How does a small helical protein grip a surface that combines exposed backbone, a few greasy side chains and a lot of positive charge? Backbone needs well-aimed hydrogen bonds, hydrophobic patches need a matching shape, and any charge brought in to meet an arginine has to give up some of its water. That was the problem posed by this site on a DUF3291 domain-containing protein from Bacteroidota.

Target sequence: MIISTTELRVKDLLQLPLFFRLSKASVEQARRAPGNLQVSVRGTLLSGMTLTAWKDEASMMAYRNSGAHAEAMRNLKKVTRRYRTIWYEADGIPNWKEARQKLLQKPFREF

Starting design, a 67-residue minibinder: MFEEVLKALEEAFEKKEAGEEVDWKELARKWRSFIYFDEGESVDEVDEDDLVDLFEILLEDLREVLQ

The two are predicted to dock like this:
Amino acid sequence: MIISTTELRVKDLLQLPLFFRLSKASVEQARRAPGNLQVSVRGTLLSGMTLTAWKDEASMMAYRNSGAHAEAMRNLKKVTRRYRTIWYEADGIPNWKEARQKLLQKPFREF
Amino acid sequence: MFEEVLKALEEAFEKKEAGEEVDWKELARKWRSFIYFDEGESVDEVDEDDLVDLFEILLEDLREVLQ
Repeated sequence: MIISTTELRVKDLLQLPLFFRLSKASVEQARRAPGNLQVSVRGTLLSGMTLTAWKDEASMMAYRNSGAHAEAMRNLKKVTRRYRTIWYEADGIPNWKEARQKLLQKPFREF
Repeated sequence: MFEEVLKALEEAFEKKEAGEEVDWKELARKWRSFIYFDEGESVDEVDEDDLVDLFEILLEDLREVLQ
């Protein structure tokens, strides 16, 4: 299975409504996406983290390149100050401590 | 309100650094609207270390967006 973890930090207070609308729509899309095995979220008013599990890479990429997630990617620079993401093959779904340890290995991309 | 939560977080982390006890679960209940979890999860079900991580993230972001 494929595990993907993403952390987003909001651009500024003016972008909060759009930031949350795009994030919520992407999470809802992931829960309905073919090949999705799990969606878990945690965050703050100003940041979001998403943990997703997928049957295979093709299922994850189909989700990422369509619908609300594709719209979120087109608006990423507008609503996001920085983000980081990781994906990898795994035999099981990690807990948040394990997922975050792997995510911390990736640098933030700043906008 | 943002300045109030920023000040509360600064105090909590100062206490933690000084070796004083902080009731992170109570802090999370008071400022519940500033953090979120999966549906069906409550503050009581989230590990204290994870709450500390979330509040550290919130403190960093508040400092960046309020300055």

All structures and effects here came from computation, with outcomes judged by interface scoring, and none from experiment. Each round changed the binder and compared it with the baseline, the best design up to that point.

Round 1 was D38W, in the binder's loop. The aspartate had hydrogen-bonded to target S40 and the backbone of target V41. The variant ranked lower. Tryptophan kept the main-chain pairing with V41 and reached target F20, S23, K24 and V27, but lost the other hydrogen bonds. The extra surface apparently did not make up for a small, well-placed polar group.

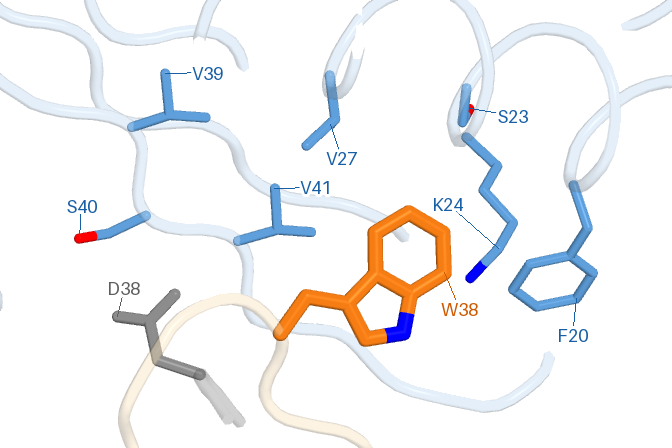
D38W near target F20, S23, K24, V27, S40 and V41, with the old side chain gray, the new one orange and target residues blue. In every panel, a dashed line is a polar contact in that particular model; the text follows the consensus of the predictions, so the two can differ.

Round 2 paired D38E, at that same S40 and V41 contact, with L58Q in helix 3, where leucine had packed against target T44 and L46. Predicted binding was greatly reduced. Glutamate still bonded to the V41 backbone but lost the S40 hydrogen bond and the main-chain pairing, while glutamine touched only T44. Either the longer acid or the weakened hydrophobic patch could have been responsible.

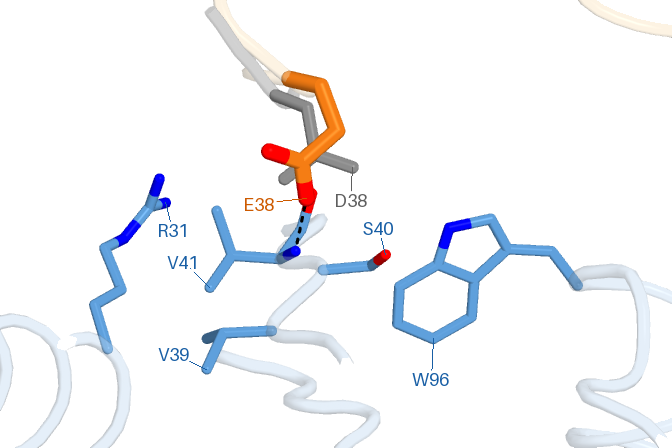
D38E with target R31, V39, S40, V41 and W96.

Round 3 combined D38M with L54G, replacing the S40-binding aspartate and a helix 3 leucine that rested on target G43. The pair was inferior by the score. Methionine only grazed target S40 and V41, and glycine hardly reached target T44. Lost hydrogen bonds, lost packing and glycine's poor helix propensity were all plausible causes.

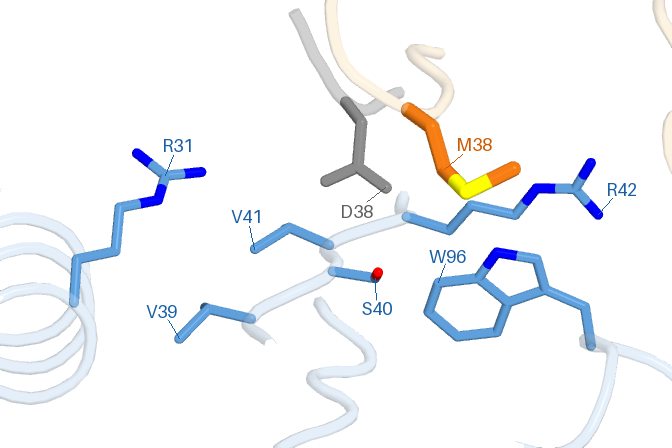
D38M with target V39, S40, V41 and R42.

Round 4 made I57E and E60Y in helix 3. The isoleucine had packed against target R9 and T44, and the glutamate had formed a salt bridge with R9. This design ranked far lower. The new E57 bridged to R9 and hydrogen-bonded to target S47, but sat near the like charge of target E7, while Y60 simply lay against R9. Binder F34 also lost its hold on target L45. Charge repulsion may have contributed, though this round could not separate the changes.

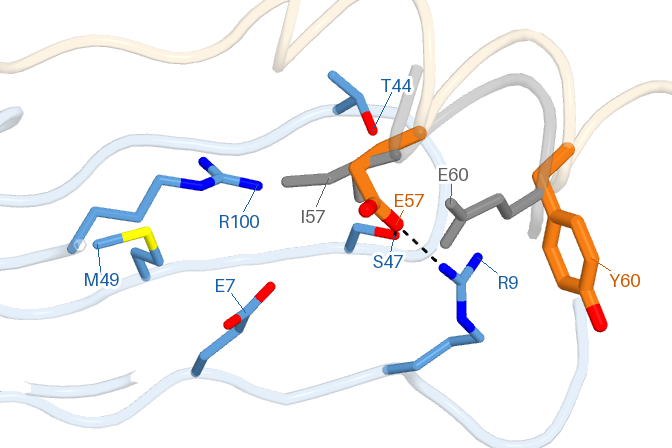
I57E and E60Y with target E7, R9, T44 and S47.

Round 5 tried F37D, at a loop position whose ring had leaned on target R42. Predicted binding was essentially unchanged. The aspartate formed a salt bridge with R42, while binder E41 lost its own and binder D38 lost its bond to target S40. It looked like an even trade, and suggested that the S40 bond alone was not decisive.

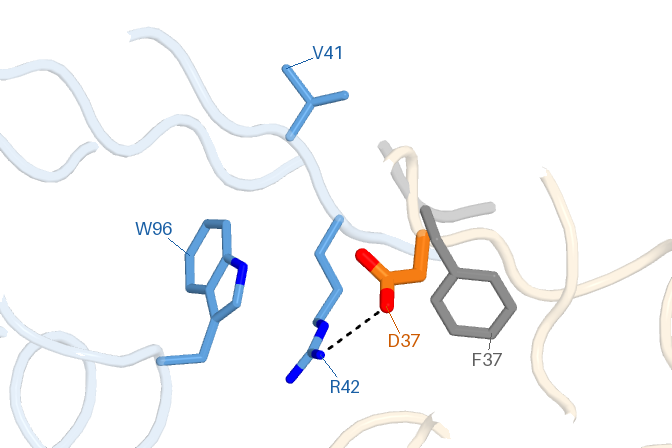
F37D with target V41, R42 and W96.

In round 6, F37W enlarged the ring lying on target R42, and I57Y replaced the isoleucine on target R9 and T44. Together they were predicted to be harmful. Tryptophan still packed on R42. Tyrosine hydrogen-bonded to target E7 and R100 and touched R9, S47 and M49, but left T44, and binder F2 and F34 lost packing elsewhere. The added bulk may have shifted how the binder sat, although neither change was tested alone.

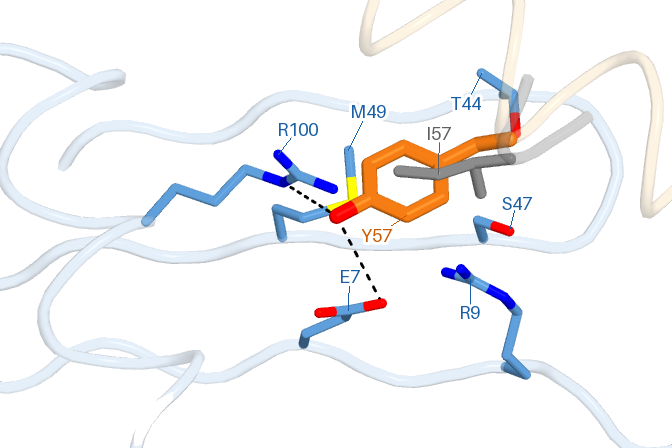
I57Y with target E7, R9, T44, S47, M49 and R100.

Round 7 tested I57E by itself, again replacing the hydrophobic contact with target R9 and T44. It was far inferior by the score. Glutamate made salt bridges with target R9 and R100, yet lost the T44 packing and again lay close to target E7. This change was thus enough to produce a drop like that of round 4. My reading is that the spot needed nonpolar packing, however inviting the nearby arginines looked.

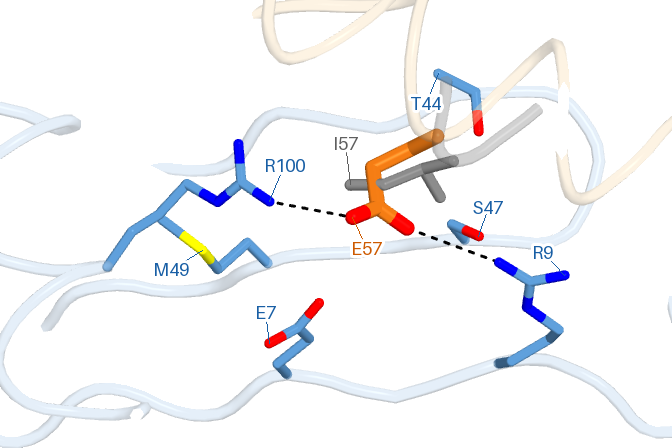
I57E with target E7, R9, T44 and R100.

Round 8 reversed a loop charge with E41R, where the glutamate had been paired with target R42. The change was predicted to be harmless, with no real gain either. The salt bridge gave way to neighboring positive charges, so it had probably been worth little, as is common when flexible side chains can turn toward water.

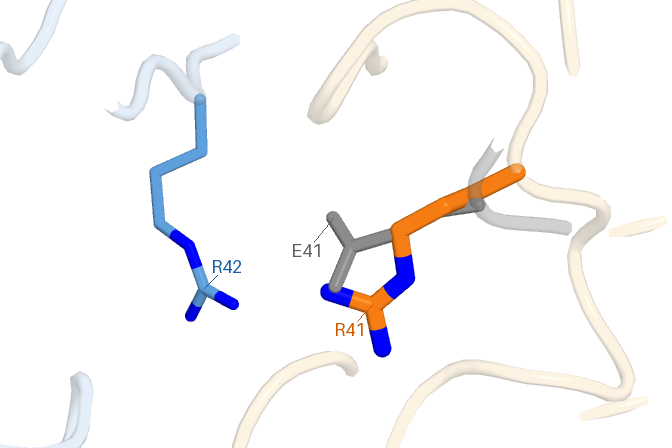
E41R beside target R42.

Round 9 was I57L, swapping the residue on target R9 and T44 for its isomer. Predicted binding was reduced. Leucine packed against target S47 and M49 instead. Hydrophobicity alone was evidently insufficient, and isoleucine's branch near the backbone probably fitted better. Every replacement so far had given up this position's contact with T44.

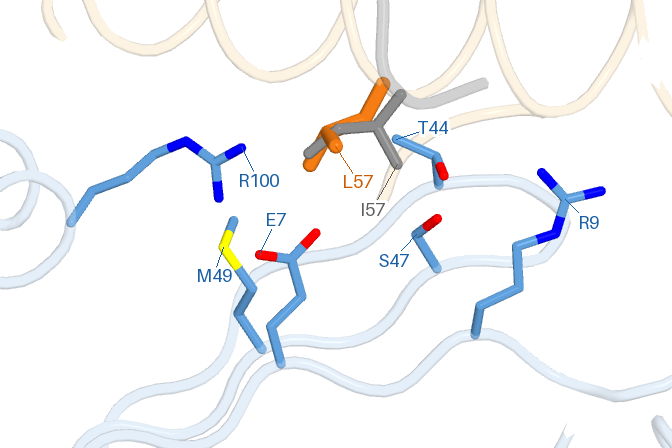
I57L with target R9, T44, S47 and M49.

Round 10 introduced Y36R in the loop. Tyrosine had lain along target V41, R42, G43 and T44, with its main chain hydrogen-bonded to G43. The variant ranked higher and became the baseline. Arginine kept that main-chain bond, packed against target F20 and G43, and hydrogen-bonded to the backbone of target T44 and S47. Binder D38 gained a salt bridge with target R42 while losing its main-chain pairing with V41. Arginine's long stem and hydrogen-donating tip likely suited the exposed carbonyls here, despite the target's positive charge.

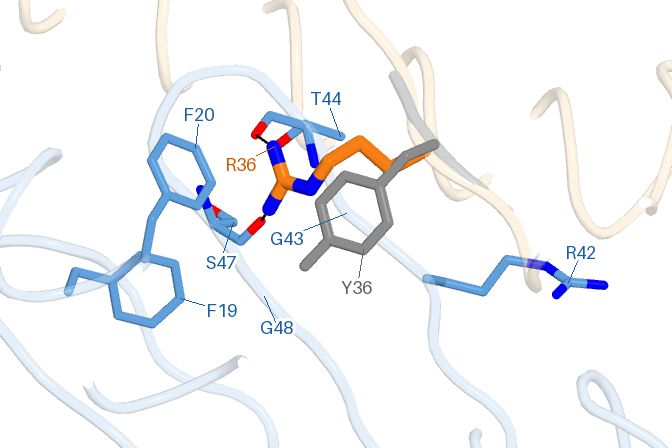
Y36R with target F19, F20, G43, T44 and S47.

Round 11 made D50E in helix 3, where the aspartate now had only glancing contact with target R42, W96 and K97. The design ranked about level with the baseline, which was kept. Glutamate packed on R42 and W96 and formed a salt bridge with R42. The cost of ordering a longer side chain may have offset those contacts.

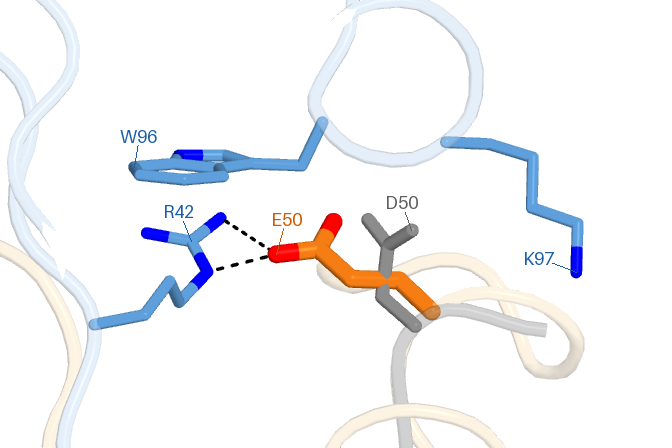
D50E with target R42, W96 and K97.

Round 12 brought K30R in helix 2 and D47P in the loop, neither at a position in steady contact with the target. Predicted binding was improved, and both joined R36 in the baseline. The new residues made no steady contact either, and the only gain was a salt bridge from binder E64 to target R81. The contacts did not really explain the result. Proline might have stiffened the approach to helix 3, but neither change could be credited separately.

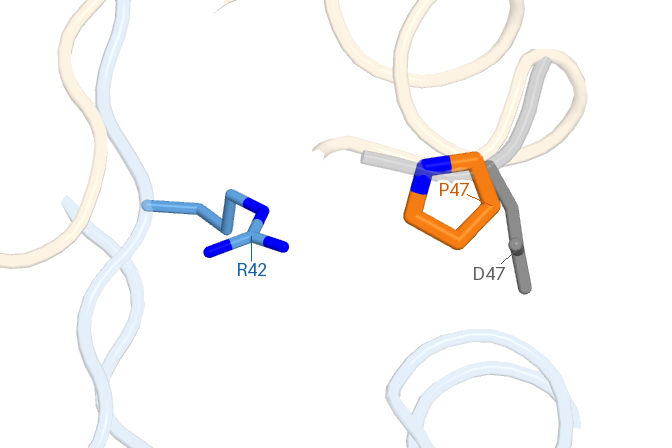
D47P with target R42.

Round 13 combined F34W and D61K. The phenylalanine's main chain had bonded to target L45, while the helix 3 aspartate had hydrogen-bonded to target T44, S47 and the L46 backbone. The result was inferior by the score. Tryptophan kept its bond and added packing on L45. Lysine lost the aspartate's bonds, reached target R9 and V10, and came near the like charge of target R81. Binder R36 also lost its contacts with target F20 and the T44 backbone. I suspect the charge reversal, though it was not isolated.

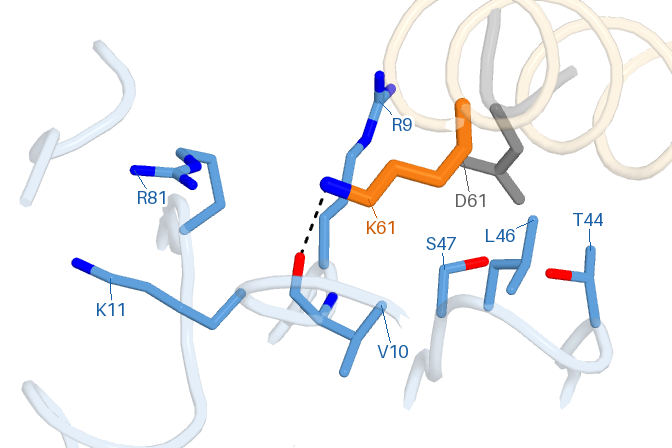
D61K with target R9, V10, T44, L46, S47 and R81.

Round 14 was the reversion R36Y, removing the arginine that touched target F20 and G43 and bonded to the T44 and S47 backbone. It ranked lower. Tyrosine covered more target residues, F20 included, and even bonded to the S47 backbone. However, it made no bond to the T44 backbone, and binder D61 lost its bond to T44 too. That pointed to the polar network around T44 as arginine's likely advantage.

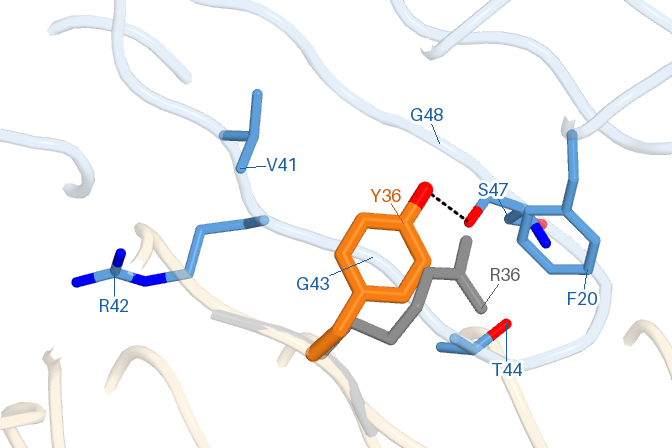
R36Y with target F20, V41, R42, G43, T44 and S47.

Round 15 made R36Q and I57A, replacing that backbone-binding arginine and the isoleucine now packed on target R9, T44 and M49. The combination was predicted to be very harmful. Glutamine kept the main-chain bond to target G43 but missed F20 and the T44 and S47 backbone, and alanine hardly touched the target. Both side chains were probably too short, in proportions this round could not resolve.

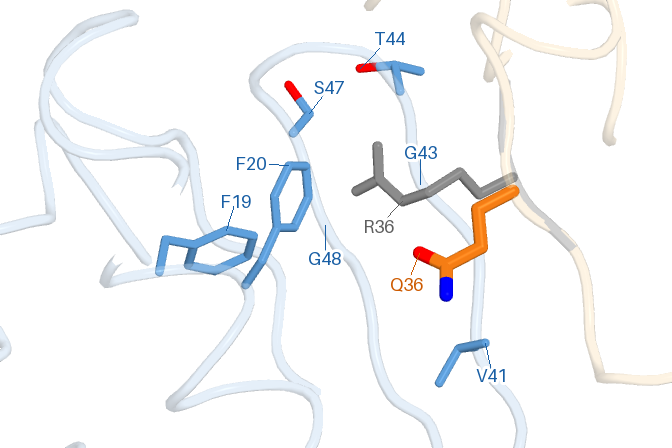
R36Q with target F20, V41, G43, T44 and S47.

Round 16 changed the loop with I35S and V46P. The isoleucine had only brushed target G43 and T44, and the valine had only brushed target R42. Predicted binding was sharply reduced. The replacements were just as peripheral, although binder D38 lost its bond to target S40 and binder D53 its salt bridge with target R100. Those losses hardly explained so large a drop. One or both original residues may have supported the loop's shape from within.

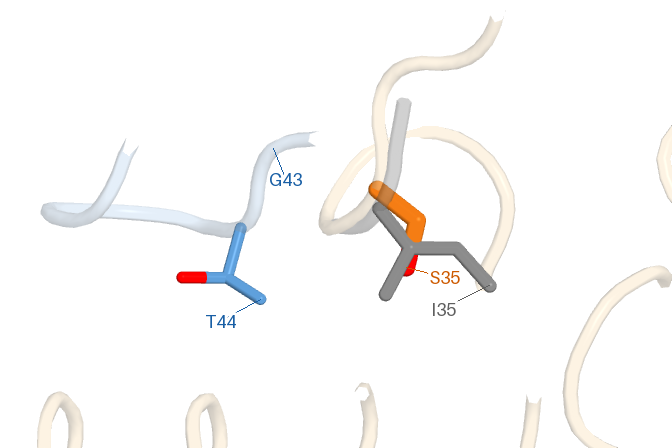
I35S with target G43 and T44.

Round 17 lengthened a helix 3 acid with D49E, where aspartate had formed a salt bridge with target K97. Predicted binding was about unchanged, and the baseline stayed. Glutamate touched K97 without the salt bridge, suggesting that this ion pair contributed little.

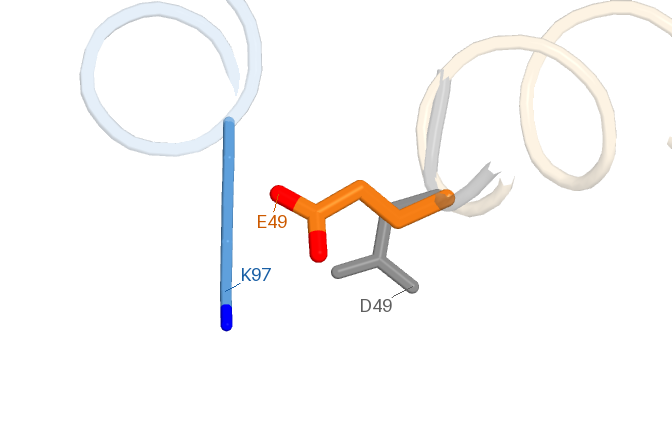
D49E beside target K97.

The best design overall was the one from round 12, carrying K30R, Y36R and D47P. It ranked higher than the start, and its interface was predicted with confidence.

Final sequence: MFEEVLKALEEAFEKKEAGEEVDWKELARRWRSFIRFDEGESVDEVPEDDLVDLFEILLEDLREVLQ

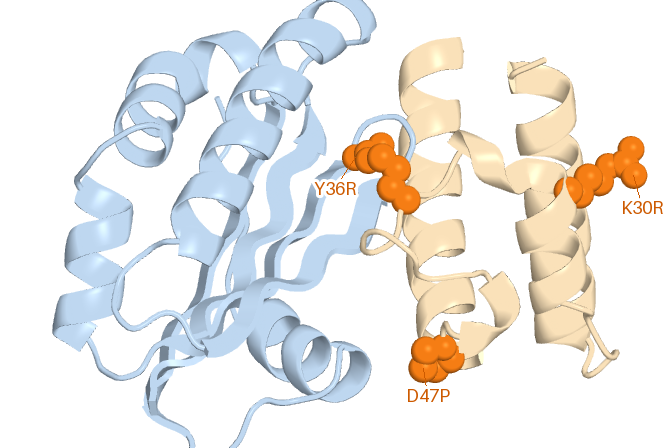
The final complex, with the target pale blue, the binder pale orange and the side chains that differ from the start as orange spheres.

For this target, the predictions favored a binder that satisfied the exposed backbone from target V41 to S47. That meant arginine at binder position 36, aspartate at 38 and, on less direct evidence, aspartate at 61, with main-chain bonds from binder 34 and 36 to target L45 and G43. They also favored isoleucine at binder 57 against target R9, T44 and M49. Binder F2, L54, L58 and V65 supplied the surrounding hydrophobic packing on target L13, T44, L45 and L46, though none was tested alone.

Binder positions 37, 41, 49 and 50 tolerated the changes tried singly, and new salt bridges were no guarantee of better predicted binding. The predictions argued against an acid at binder 57 near target E7, against trading fitted side chains at 36, 38 or 57 for ones that merely touched more surface, and against treating loop residues such as binder I35 and V46 as free to change because they made little contact.